# Fitting a Minibinder to a YfgM Family Protein

The surface this binder covers, on a YfgM family protein from Thermithiobacillus, is built mostly of helices. It offers aromatic rings and leucines alongside threonines, arginines and glutamates.

The target: MNANLTHGEQMQQAKSFFSRFGRPILAAVLVAALAGAGYWGYKSYRTQQNEKASTLFSQMTQQYEQKNAKSARANAEKLSKDYDGTTYAMLAQLYLARMDVDAGNIAQAAARLAKLKQADLPTGFDRFAALTLARIHLGQGKAADALKDLQSLNPGEFAAEYEELRGDAYLALKRPADARKAYQAALAKLDQNDPYRAIVQLKLDDLGEAA

The starting binder: MPEPTRSEVIAALEALVGLVKNKESALGAVRKLVRQILDAYPDDDDGDDEEELEAFLERVRRL

Predicted starting complex, target first:
């Protein structure tokens, strides 16, 4: 059994190979280790930020439910400022908009909704924020601003609601022909069994024209 | 990775819907948004999504 020479020669060849390629191998290992550490650090930081935001959001909502608007607002502002980019910061903006309206600060609430309309939100919150902003502007007598709020190339599943509010805005601008077209477009986008149809149909009938 | 729960998102929506003066006129949009939330934030609990949707809409009507 004569295997000893093979082990010694393999060790010597391994040393020679490692001495020629040791620097690039060591450099590659160092780069990979730094990249891994950087990725792990970033991921750990993002996880901690979301956990802190979640805790603060729970405190804010509890204070809101207890009618402690002062503390709820302070925590919601902190969420928006210190945890920007989390979904919890976006949800805090909804609570801030509500608290602004409750305090009579309608212009501030509108400004918050305008920012949410521009955000890339994962659900239909941005489109719903646009509908809500348009309703606020209509209530203020700012129908032209309401039309501007509803300028979207893709209202998605909210197309009927966009057209209905466009109709409301046109009517407030004393443009009944445009309002009629918008309400008709809204009806065309609603299923026959949608209970929302009755509301839109009533608005179309109320234009004071023979149907 | 931690995300808001379905319950947290629905509660935030309820706050937003409170901005709407005439809630009957907004129910169509609210229904569509709640369905999108239920789909995007699945709840592995034993809830019926349609029952949860109708319960939320009843709360909105009473606001």
């Amino acid at each position: 059994m004569n295997a000893n020479l093979t082990h010694g020669e393999q060790m010597q060849q391994a040393k020679s190979f490692f001495s020629r390629f040791g620097r690039p191998i060591l450099a590659a290992v160092l780069v990979a280790a730094l990249a891994g550490a950087g990725y792990w650090g970033y991921k750990s930081y993002r996880t901690q930020q979301n956990e802190k935001a979640s805790t603060l959001f729970s405190q804010m909502t509890q204070q809101y439910e207890q009618k402690n608007a002062k503390s709820a607002r302070a925590n919601a502002e902190k969420l928006s400022k210190d945890y920007d980019g989390t979904t919890y910061a976006m949800l805090a903006q909804l609570y801030l908009a509500r608290m602004d309206v409750d305090a009579g600060n309608i212009a501030q609430a509108a400004a918050r909704l305008a920012k949410l309309k521009q955000a890339d939100l994962p659900t239909g919150f941005d489109r719903f924020a646009a509908l809500t902003l348009a309703r606020i502007h209509l209530g203020q007598g700012k129908a032209a601003d309401a039309l501007k709020d509803l300028q979207s190339l893709n209202p998605g599943e909210f197309a009927a609601e966009y057209e209905e509010l466009r109709g409301d805005a046109y009517l407030a601008l004393k443009r009944p022909a445009d309002a009629r077209k918008a309400y008709q477009a809204a009806l065309a986008k609603l299923d026959q069994n949608d209970p929302y149809r009755a509301i839109v149909q009533l608005k179309l009938d109320d234009l004071g024209e023979a149907a | 990775m931690p995300e808001p729960t379905r319950s947290e998102v629905i509660a935030a929506l309820e706050a937003l819907v409170g901005l709407v003066k005439n809630k009957e006129s907004a129910l169509g949009a609210v229904r569509k948004l709640v369905r999108q939330i239920l789909d995007a934030y699945p709840d592995d609990d034993d809830g019926d999504d349609e029952e949860e949707l109708e319960a939320f809409l009843e709360r909105v009507r009473r606001l």

Every structure and binding change here comes from computational prediction, not measurement.

Each variant is compared with the parent, the best design so far. Substitutions are always in the binder, which ends at position 63. Higher numbers belong to the target, and lower-numbered target residues are identified as such.

## L16M + I37F

True or false: L16M + I37F boosts predicted affinity? False; it goes down.

In the first helix, M16 keeps leucine's contacts with L94 and F128 and adds F125 and A129. In the second, F37 still meets F125 and also reaches P122, but V9 loses F125. More contact need not mean a better fit.

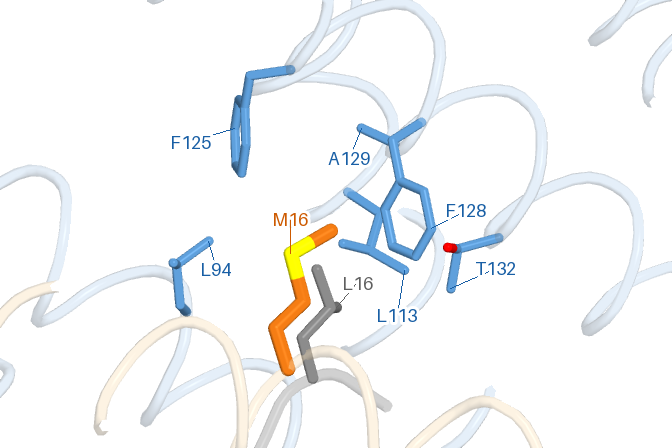
L16M near target L94, F125, F128 and A129, with the old side chain gray, the new one orange and target residues blue. Here and below, any dashes link polar atoms that lie close in one sampled model; some don't hold up in repeat predictions, and the text doesn't count them.

## A29R + I37L

Tighter or looser after A29R + I37L? Far looser, the prediction says.

A29, in the second helix, sits against F128, F158 and E161. Arginine gains a salt bridge to E164 but leaves F128 and brings its positive charge near R135. L37 retains F125, while K32 and L33 lose some packing. Crowding and repulsion may both contribute.

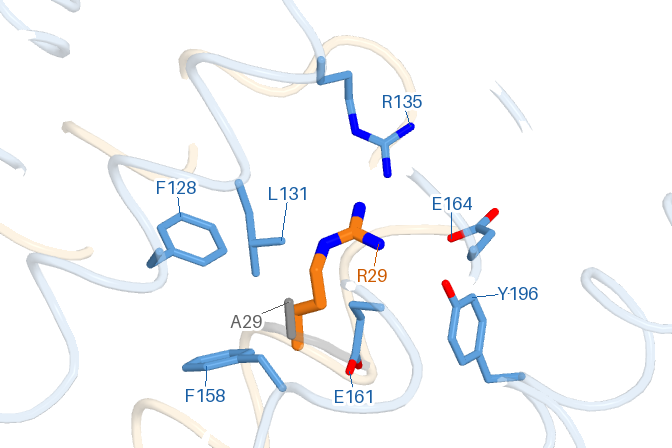
A29R among target F128, R135, F158, E161 and E164.

## P2R + A29W

Would P2R + A29W bind better or worse than the parent? Much worse, as modelled.

In the opening loop, R2 forms hydrogen bonds to target S54 and Y88 that proline lacked. W29 keeps alanine's neighbors and adds R135, yet V30 loses F128, and L19 loses A97 and L113. The large ring may wedge the surfaces apart.

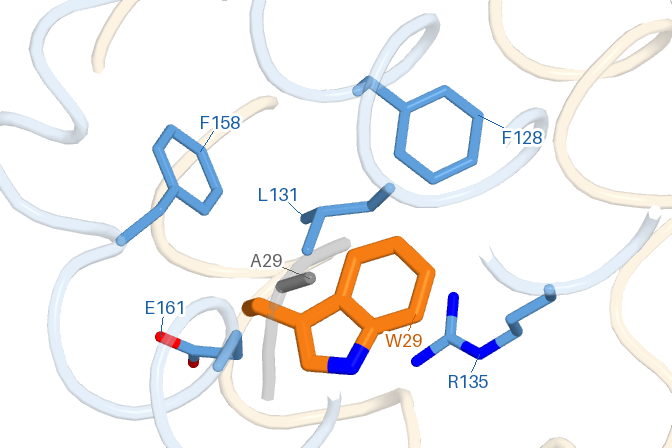
A29W beside target F128, R135, F158 and E161.

## E8Q + A29L

Is it true that E8Q + A29L raises affinity? No, computed affinity falls.

In the first helix, Q8 stays on target F57 but trades glutamate's Y88 contacts for a hydrogen bond to target S58. L29 adds L131, while K32's packing on E161 and L33's on F125 disappear. Again, enlarging position 29 accompanies losses nearby.

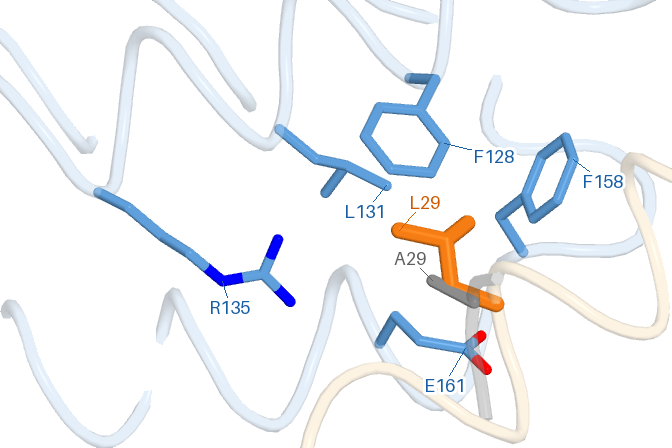
A29L with target F128, L131, F158 and E161.

## L13D + L33N

Does L13D + L33N tighten or loosen binding? It loosens predicted binding greatly.

Both leucines, one from each helix, lie on F125 and F128 in the parent. The variant cannot be placed reliably, so its contacts are unknown, but polar side chains are probably poor covers for these oily rings.

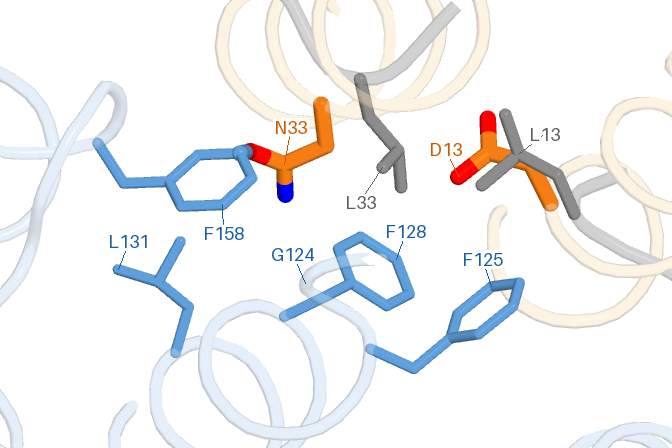
L13D and L33N with target F125, F128 and F158.

## E8Q + Q36R

Is E8Q + Q36R expected to bind better or worse than the parent? Better, and it becomes the new parent.

Q8 keeps target F57 and lets go of Y88. In the second helix, R36 turns a hydrogen bond with E157 into a salt bridge and rests against T123. Pairing opposite charges plausibly helps, though neither substitution is tested alone.

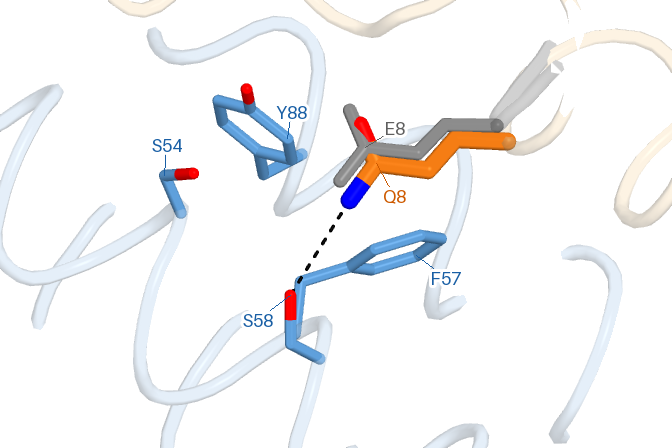
E8Q near target S54, F57, S58 and Y88.

## E3M + E24M

True or false: E3M + E24M strengthens modelled binding? False; it weakens.

Loop position 3 bonds to Y88 through its backbone, which methionine preserves. In the second helix, M24 just grazes I199, where glutamate had no lasting contact. These contacts do not explain the decline.

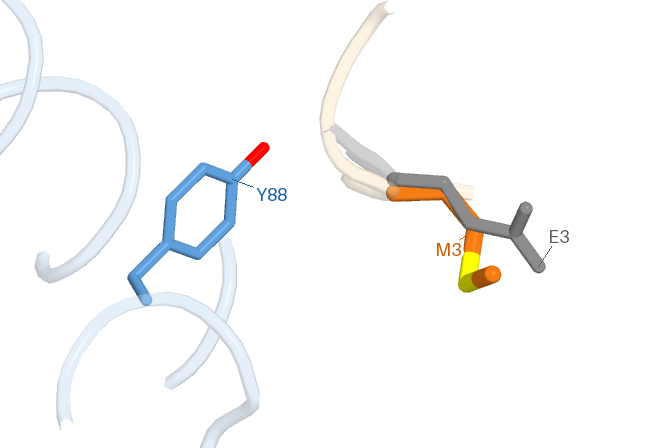
E3M beside target Y88.

## L19V + S25E

Tighter or looser with L19V + S25E? Tighter by prediction, so both carry forward.

Late in the first helix, V19 keeps R98, V101 and T132, gives up A97 and L113, and gains I136. In the second, E25 retains serine's backbone hydrogen bond to R135 and adds salt bridges to R135 and K203. These attractions may outweigh its closeness to the acidic E164 and D168.

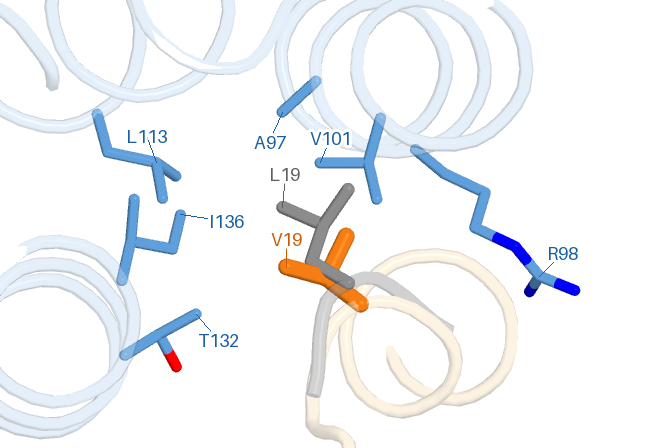
L19V among target R98, V101, T132 and I136.

## G28P + A40E

Would G28P + A40E bind better or worse than the parent? Better, as computed, and both join the parent.

Along the second helix, P28 settles against E161 and Y196, which glycine only skimmed. E40 packs against T123 and hydrogen-bonds to it, where alanine had no steady partner, and L33 also gains T123. Either added foothold could help, as could proline's stiffer backbone.

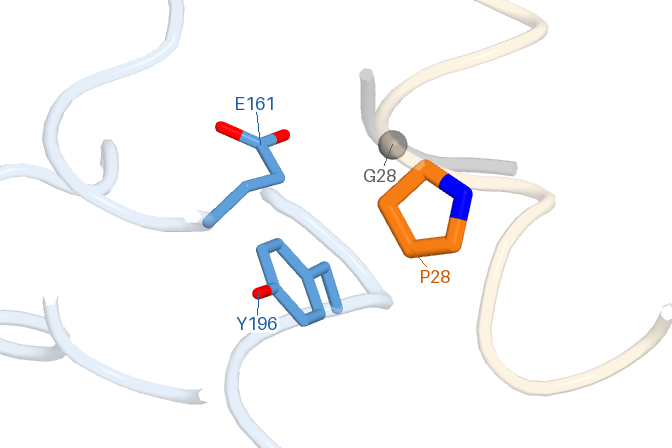
G28P with target E161 and Y196.

## A12K + E25Y

Does A12K + E25Y lift predicted affinity? No, it drops sharply.

A12, in the first helix, nestles against L91 and Y95. Lysine exchanges Y95 for M90, the binder shifts, and its opening loop loses T87 and Y88. Y25 keeps the backbone bond to R135 but cannot form the salt bridge. Both changes could be costly.

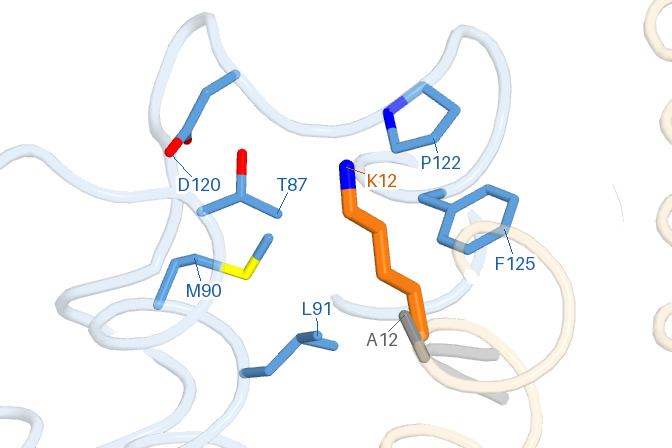
A12K near target T87, M90 and L91, with the old binder laid onto the new pose.

## A12I + A26E

Is binding tighter or looser after A12I + A26E? Much looser in the model.

I12 leaves Y95 and picks up M90, P122 and F125. Again the binder moves and its loop loses T87 and Y88. E26, in the second helix, makes only glancing contact, as alanine did. Bulk at position 12 is the likelier problem, even when hydrophobic.

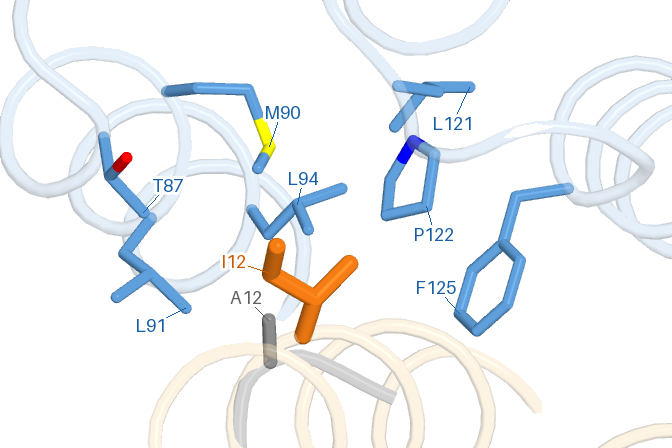
A12I near target M90, L91, P122 and F125, with the old binder overlaid on the new pose.

## V9A + V20G

Should V9A + V20G bind better or worse than the parent? Worse, by prediction.

V9 in the first helix rests on L91 and F125, and V20 in the following loop on R135. Their smaller replacements hardly reach the target, so trimming them probably removes useful packing.

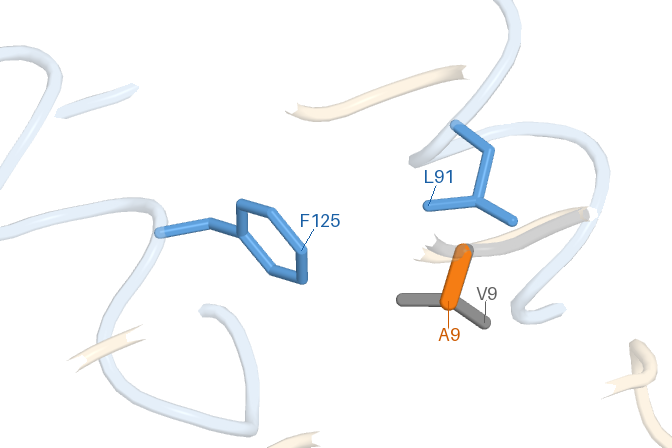
V9A beside target L91 and F125.

## A12N + E40Q

True or false: A12N + E40Q increases computed affinity? False; it falls steeply.

N12 keeps L91 and Y95, adds L94 and hydrogen-bonds to L91's backbone. Q40 still touches T123 but loses the hydrogen bond. Burying a larger, polar group at position 12 may cost more than its new bond repays.

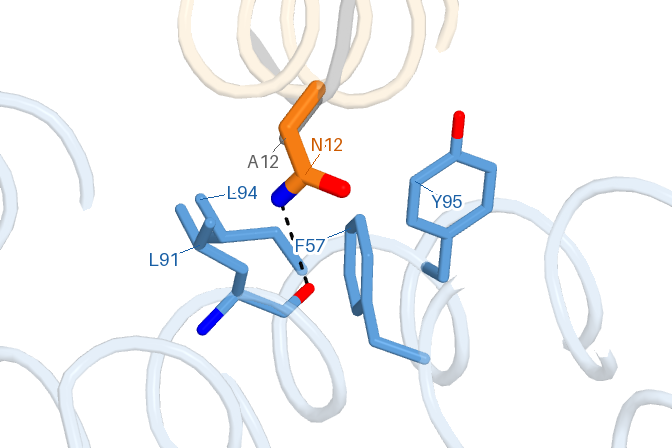
A12N among target L91, L94 and Y95.

## E14Q + V19A

Tighter or looser after E14Q + V19A? Neither, really; predicted binding holds and the parent stays.

Position 14, in the first helix, only brushes R98 either way. A19 keeps R98 and V101 but loses I136, while L16 gains L113 and T132, perhaps compensating.

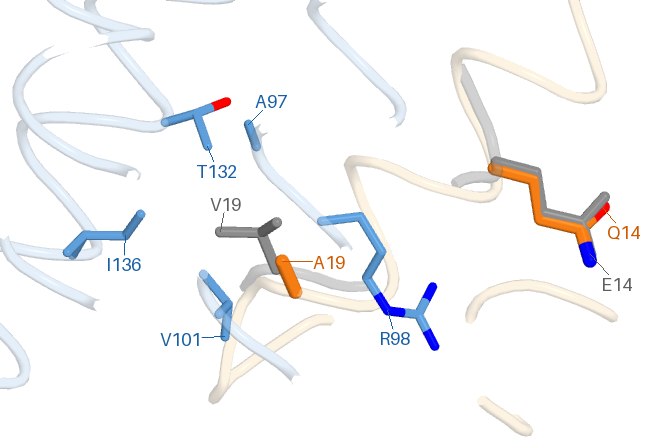
V19A and E14Q with target R98, V101 and I136.

## L13M + A26F

Would L13M + A26F bind better or worse than the parent? About the same, as modelled, so neither is kept.

M13 covers F128 as leucine did, preserving hydrophobic contact. F26 lies against F128, T132 and R135, where alanine scarcely reached the target. The contacts leave unexplained why this brings no gain.

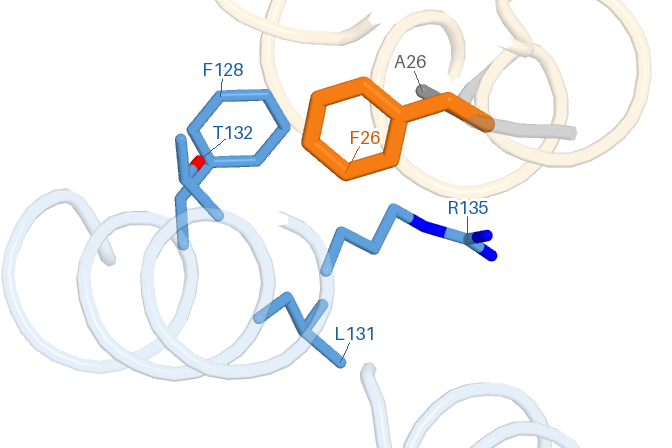
A26F near target F128, T132 and R135.

## P2K + A15I

Is it true that P2K + A15I boosts affinity? No, predicted affinity stays level, and the parent stands.

K2 keeps target E51 and swaps target N50 for S54. In the first helix, I15 retains alanine's contacts with Y95 and R98 and adds Y64. There seems to be room here, but little reward for filling it.

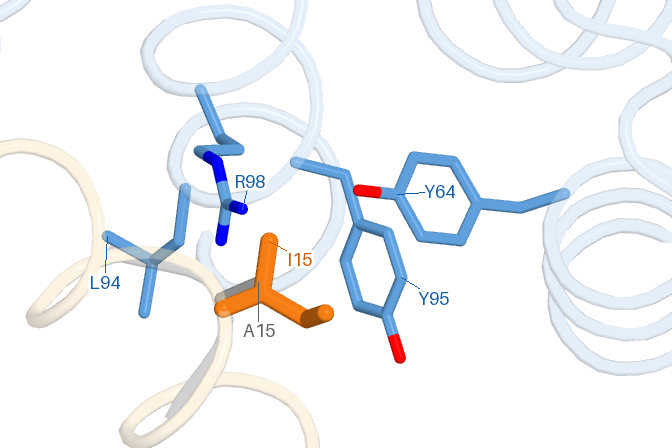
A15I beside target Y64, Y95 and R98.

## G18W + V30M

Does G18W + V30M tighten or loosen binding? It loosens computed binding.

In the first helix, W18 leans on R98, which glycine hardly met. In the second, M30 keeps valine's contact with F128. Meanwhile V17 loses F128 and V20 loses R135, suggesting that the added bulk unsettles existing packing.

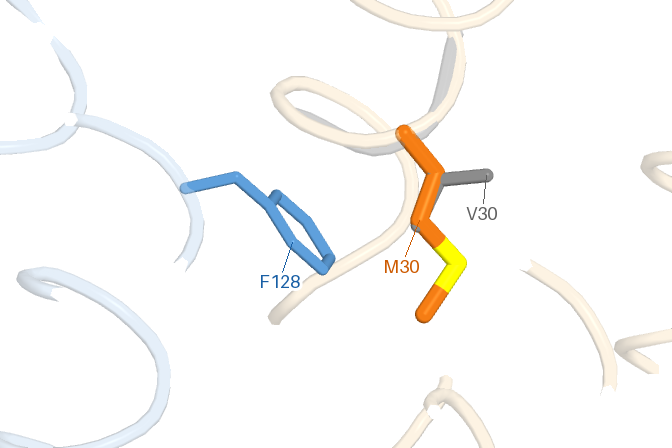
V30M with target F128.

## P28F + R36L

Better or worse than the parent with P28F + R36L? Binding is predicted to be worse.

F28 keeps Y196 but leaves E161 for P195 and I199. L36 still touches T123 and E157 and adds F158, yet forfeits the salt bridge. E25 also loses its backbone bond to R135. Extra hydrophobic contact apparently fails to replace these polar links.

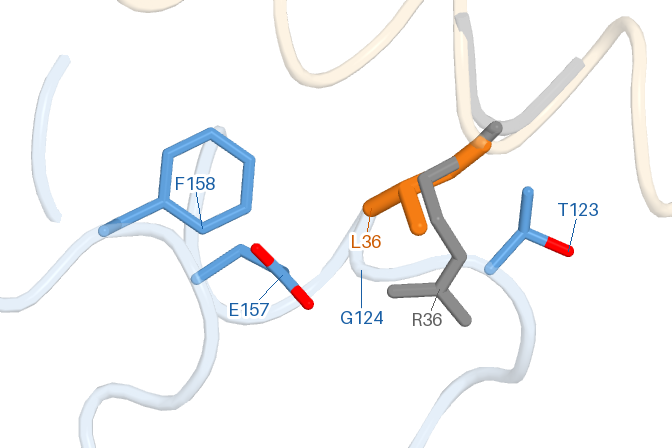
R36L near target T123, E157 and F158.

## What the target wants from a binder

The best design carries E8Q + L19V + S25E + G28P + Q36R + A40E. It has a confidently modelled interface and is predicted to bind far better than the start.

Its sequence: MPEPTRSQVIAALEALVGVVKNKEEALPAVRKLVRRILDEYPDDDDGDDEEELEAFLERVRRL

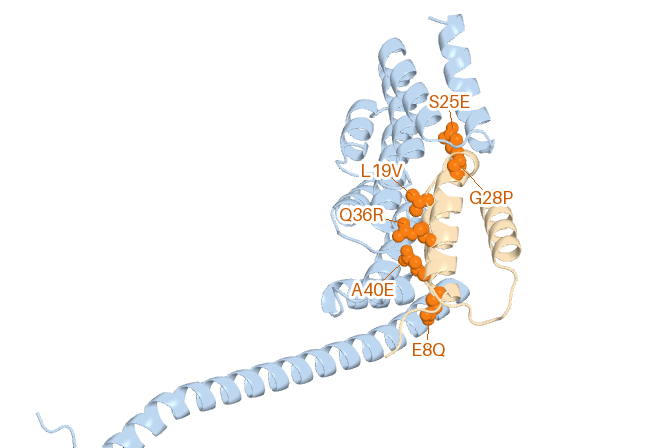
The final complex, with the target pale blue, the binder pale orange and side chains that differ from the start as orange spheres.

The predictions favor a hydrophobic center, with binder V9, L13, L16, V17, V30 and L33 covering the patch formed by target L91, L94, F125, F128 and F158. They favor alanine at positions 12 and 29, where every larger replacement comes with weaker predicted binding, and an opening loop that stays on T87 and Y88.

Around that center, they favor complementary partners: glutamate at 25 for R135, arginine at 36 for E157, glutamate at 40 for T123, and proline at 28 against E161 and Y196. Position 19 seems content with valine or alanine, and positions 15 and 26 appear to tolerate larger hydrophobic groups.

Because the substitutions come in pairs, these individual preferences remain inferences. Taken together, the predictions argue against crowding the snug alanine sites, making the central leucines polar, trimming the valines at 9 and 20, or giving up salt bridges for extra bulk.